Editing an antibody Fv against a DUF6932 family protein

The target was a DUF6932 family protein from Alphaproteobacteria.

Target sequence: MKFNTDGYLEAGLHDMAFDEIVEHFVTAFPTSNTRANIIDGYKKHSNEISKIGINCTEFIDGSFSTNKADPADIDMVGFMDLDEVDALSPAEQEKLKLLFAGKATQATYMVDAYFVPTVPPTHPAFNQLRTQRKYWMGEFGYDREDRPKGIIRTEVSPEPVSTLSGDTEDA

Starting Fv, with VH and VL each numbered sequentially: VH: QVELVQSGAEVKKPGESLKISCKGSGYMFKFSHVGWVRQAPGKGLEWMGIIFTFFSEIRYSPSFQGQVTISADKSISTAYLQWSSLKASDTAMYYCATGDFAPGVPAYWGQGTLVTVSS VL: DIALTQPASVSGSPGQSITISCTGTSSDDGDDDDESWYQQHPGKAPKLMIYDVSKRPSGVSNRFSGSKSGNTASLTISGLQAEDEADYYCSSFDIIEETTVFGGGTKLTVL

All structures and binding changes described here were computed predictions, not laboratory measurements.

Round 1. The edits were VH Y27->Q, F31->M and R59->K. Y27 had grazed target Q128, F31 had packed against target L82, P117, A125 and L129, and R59 had hydrogen-bonded to the backbone of target A101. Together the edits were predicted to impair binding severely, and they were dropped. The variant could not be placed reliably on the target, so the cause remained unknown.

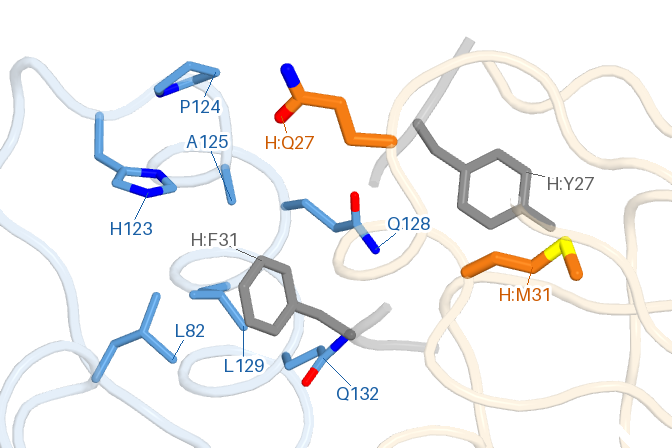
VH F31->M and Y27->Q overlaid on the parent pose, with old side chains gray, new ones orange and target residues, including L82, Q128 and L129, blue. The close-ups each come from a single predicted structure, whose polar contacts are dashed; the discussion ignores those that don't recur across predictions.

Round 2. VH Y27->A and F101->H replaced residues that had brushed target Q128 and Y135, respectively, while VL G30->K changed one without a steady contact. With these edits, the binder ranked below the parent sequence in predicted binding, and the parent was retained. None of the new residues engaged the target steadily, and the pose shifted. The lost aromatic rings may have helped orient the Fv.

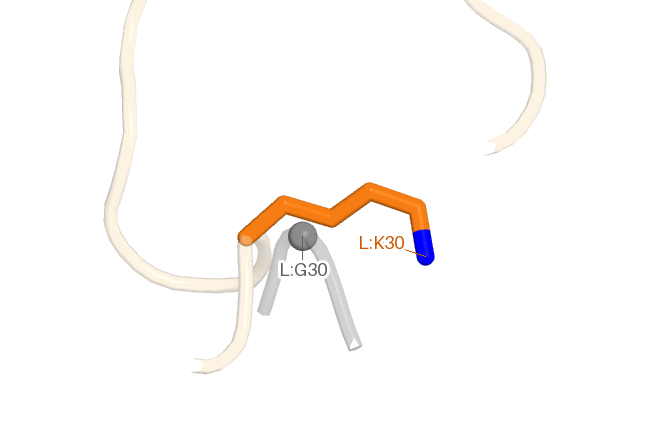
VL G30->K, with no target residue near enough to draw.

Round 3. VH S56->W was paired with VH D100->Y. S56 had lightly touched target K97, and D100 had lacked a steady partner. In this variant, the predicted interaction was weakened, and neither edit was kept. W56 made a backbone hydrogen bond to target K97 and Y100 grazed target T131, but VH E57 lost its packing against K97. The added bulk may have disturbed neighboring contacts.

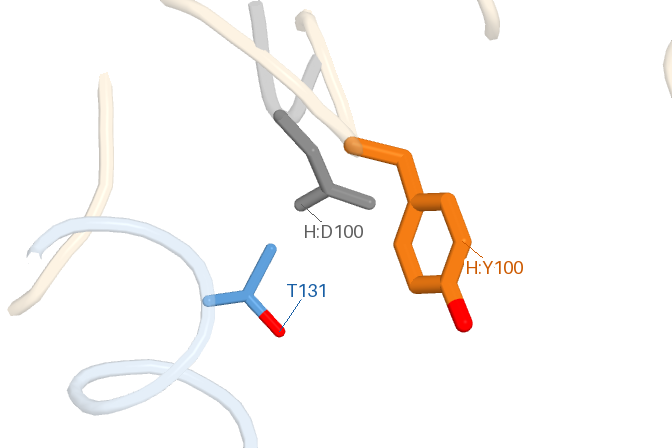
VH D100->Y beside target T131.

Round 4. This round combined VH F31->Y and F101->W with VL D33->N. F31 had occupied the patch around target P117, F101 had skimmed target Y135, and the D33 backbone had hydrogen-bonded to target R144. In summary, the prediction was a setback, and the parent sequence stayed. W101 packed against target T131 and Y135, but Y31 lost P117 and N33 lost the hydrogen bond. A hydroxyl may have suited the nonpolar patch poorly, although that edit was not isolated.

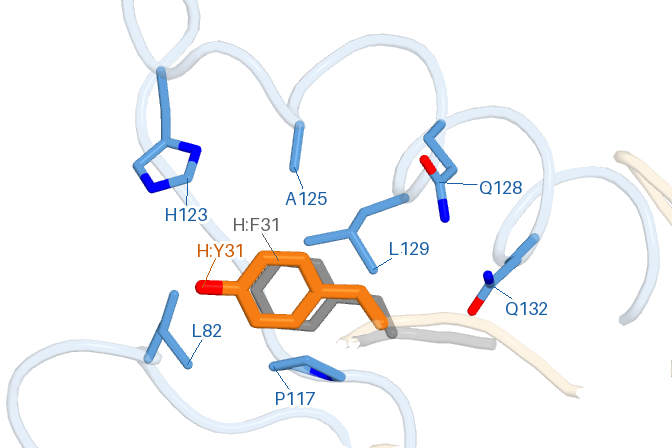
VH F31->Y among target L82, P117, A125 and L129.

Round 5. The edits were VH F55->L and D100->L. F55 had rested against target L96, K97 and F115, whereas D100 had made no lasting contact. Scoring the pair suggested much better predicted binding, and the variant became the parent sequence. L55 kept the same partners, L100 brushed target Q132, and VH M28, E57 and R59 gained packing against target Q128, F100 and G102, respectively. Leucine may have fitted the hydrophobic site more easily, or removing the aspartate may have lowered the cost of shedding water.

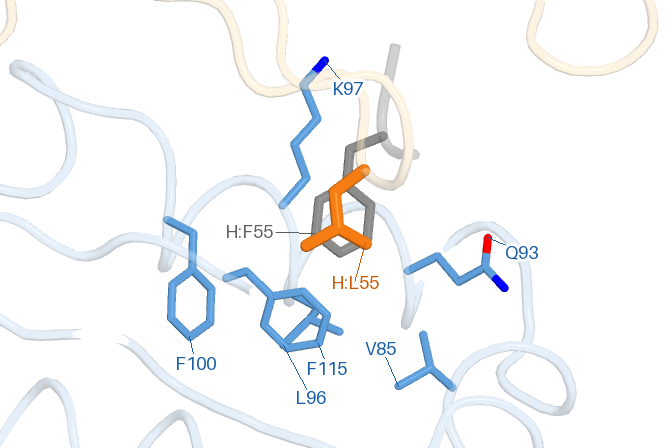
VH F55->L near target L96, K97 and F115.

Round 6. VH F31->V was tried alone, replacing the ring that lay against target L82, P117, A125 and L129. The edit was predicted to improve binding and was carried forward. Valine kept P117, L129 and a backbone hydrogen bond to target Q132, and added another to target Q128. VH K30 regained a salt bridge with target D86, against which VH F54 now packed. The compact, branched side chain perhaps let the loop settle closer.

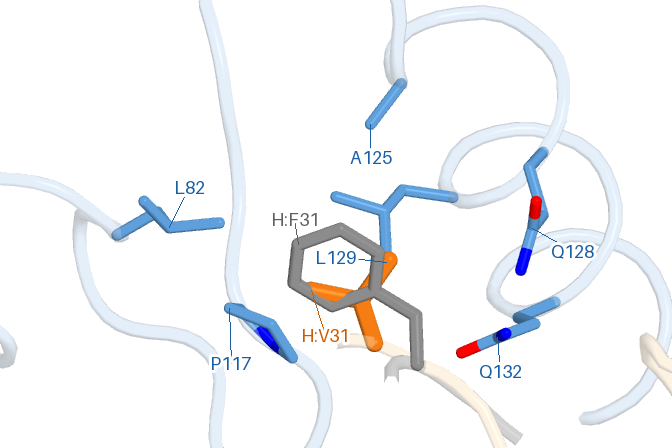
VH F31->V with target P117, Q128, L129 and Q132.

Round 7. VH R59->Q accompanied VH P103->A. R59 had hydrogen-bonded to target Y114 and the backbone of target F100 and A113, while P103 had leaned on target Y135 and W136. With both edits, the binder ranked below the parent sequence in computed binding, so they were discarded. Neither replacement held a steady contact, and VH F52 lost its packing against Y114. Proline sits well against aromatic faces, so its removal plausibly contributed.

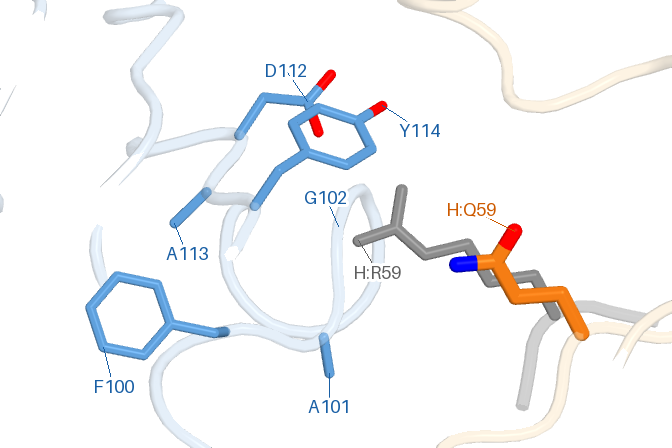
VH R59->Q near target F100, A113 and Y114.

Round 8. VH L55->V was combined with VL D33->N. L55 had contacted target L96, K97 and F115, and D33 had only grazed target R144. In this variant, the modelled interaction was greatly weakened, and the parent sequence stood. V55 lost K97, neighboring VH contacts with target D86 and Q132 disappeared, and N33 hydrogen-bonded to target D146. Valine may have been too short, though the VL edit could have shared the blame.

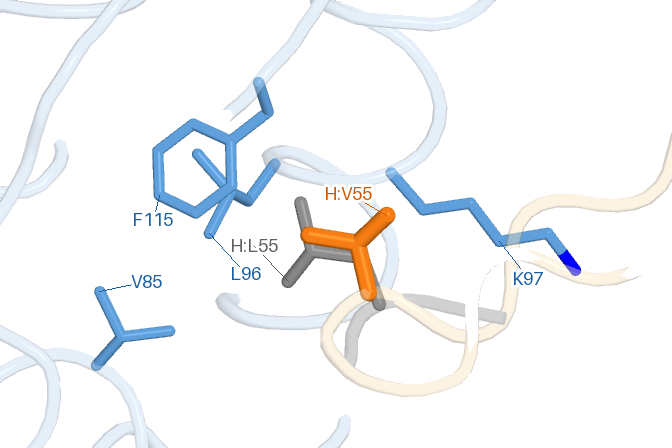
VH L55->V among target V85, L96, K97 and F115.

Round 9. The edits were VH R59->L and F101->L. R59 had made hydrogen bonds around target Y114, and F101 had packed against target T131 and Q132. In sum, the predicted change was neutral and was not adopted. L59 had no steady partner and L101 scarcely reached T131, but VL I95 now met Y114. That packing may have compensated, suggesting that the arginine's bonds were dispensable.

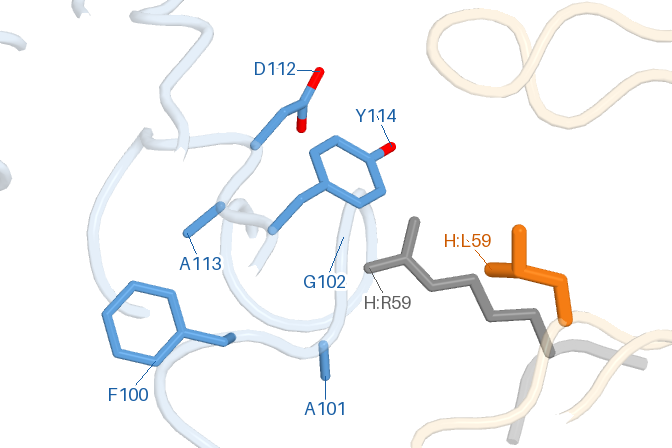
VH R59->L near target F100, A113 and Y114.

Round 10. VH M28->T changed a residue that had packed against target A125 and hydrogen-bonded through its backbone to target Q128. Scoring the edit suggested no change in expected binding, and the parent sequence was kept. Threonine preserved both contacts, so methionine's length appeared unnecessary.

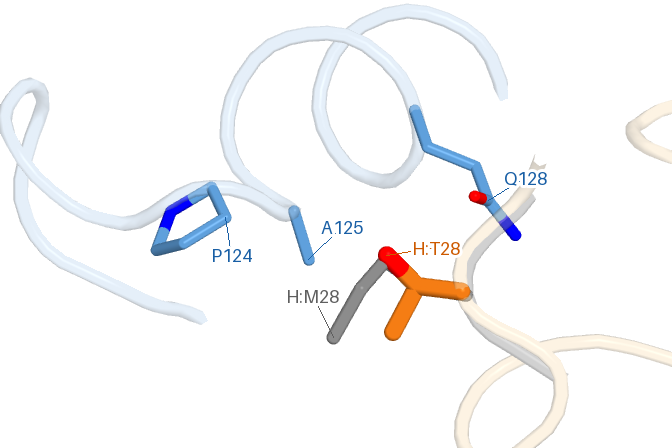
VH M28->T beside target P124, A125 and Q128.

Round 11. VH E57->N and A102->T came with VL I95->D. E57 had skimmed target K97, F100 and F115, A102 had rested on target Y135, and I95 had lacked a steady contact. The set was predicted to impair binding and was dropped. N57 packed against K97 and hydrogen-bonded to the F100 backbone, and T102 kept Y135, but VH L100 lost a backbone hydrogen bond to target Q132. These mixed changes did not clearly explain the result.

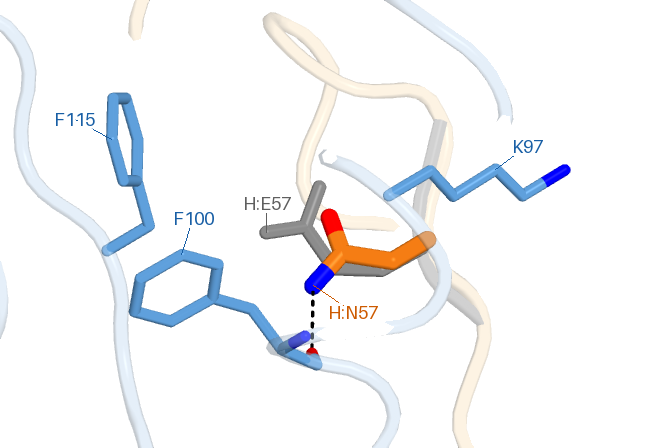
VH E57->N with target K97, F100 and F115.

Round 12. The edits were VH F52->Y, VH S56->Q and VL I96->D. F52 had packed against target Y114, while S56 and I96 had brushed target K97 and K103, respectively. With these edits, the binder ranked alongside the parent sequence in predicted binding, and the parent remained in place. The contacts were unchanged, suggesting room for polar groups at these positions.

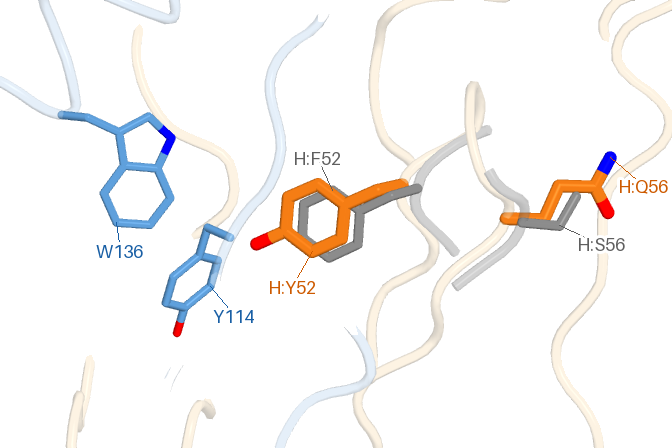
VH F52->Y and S56->Q with target Y114 and W136.

Round 13. VH F101->Y added a hydroxyl to the ring that had lain against target T131 and Q132. In this variant, the computed interaction was preserved, and the edit was not retained. Y101 merely grazed target Y135 and VH R59 lost hydrogen bonds, losses perhaps offset by new packing from VH Y27 and VL I95 and I96.

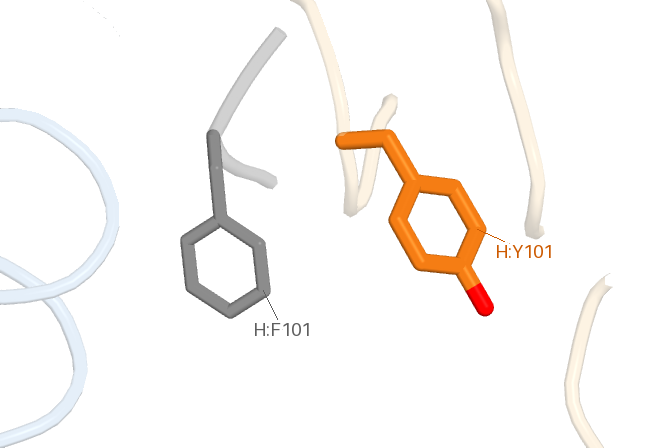
VH F101->Y, with the parent overlaid on the new pose and no target residue near enough to draw.

Round 14. VH M28->T, H33->W and F101->V were made together. M28 had contacted target A125 and Q128, H33 had lacked a steady partner, and F101 had met target T131 and Q132. In summary, the prediction was an improvement, and all three were kept. T28 preserved its contacts, W33 made no steady one, V101 packed against target T131 and Y135, and VH L100 gained packing against Q128. Since M28->T alone had been neutral, the gain perhaps came from valine's fit or from tryptophan supporting the loops.

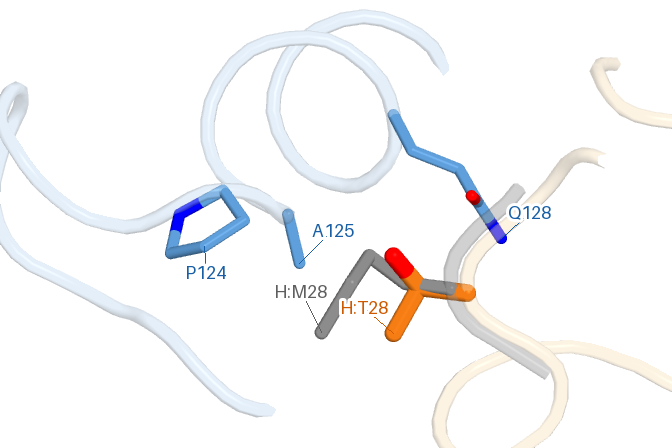
VH M28->T near target P124, A125 and Q128.

The best design came from round 14 and was predicted to bind far better than the start. It carried VH M28->T, F31->V, H33->W, F55->L, D100->L and F101->V, with VL unchanged.

Final sequence: VH: QVELVQSGAEVKKPGESLKISCKGSGYTFKVSWVGWVRQAPGKGLEWMGIIFTFLSEIRYSPSFQGQVTISADKSISTAYLQWSSLKASDTAMYYCATGLVAPGVPAYWGQGTLVTVSS VL: DIALTQPASVSGSPGQSITISCTGTSSDDGDDDDESWYQQHPGKAPKLMIYDVSKRPSGVSNRFSGSKSGNTASLTISGLQAEDEADYYCSSFDIIEETTVFGGGTKLTVL

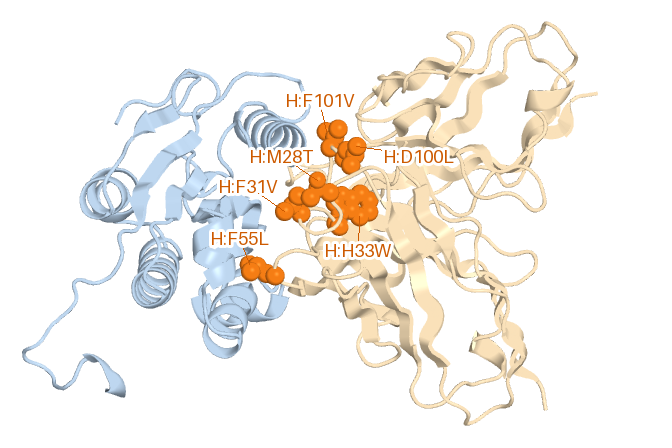
The whole final complex, with the target pale blue, the binder pale orange and side chains that differ from the start as orange spheres.

Against this target, the predictions favored a VH-led interface rich in compact hydrophobic side chains. The clearest preference was for valine at VH 31, against target P117 and L129, with backbone hydrogen bonds to target Q128 and Q132. Leucine at VH 55, facing target L96, K97 and F115, was favored in combined edits, as were leucine and valine at VH 100 and 101. VH F54 covered the patch around target V85, VH A102 and P103 met the aromatic surface of target Y135 and W136, and VH K30 paired with target D86. VH R59 appeared replaceable despite its many bonds.

The predictions disfavored variants with methionine or tyrosine at VH 31, valine at VH 55, large aromatics at VH 56 and 100, asparagine at VL 33, or replacements of VH Y27 or P103. Each of these cautions rested on combined edits.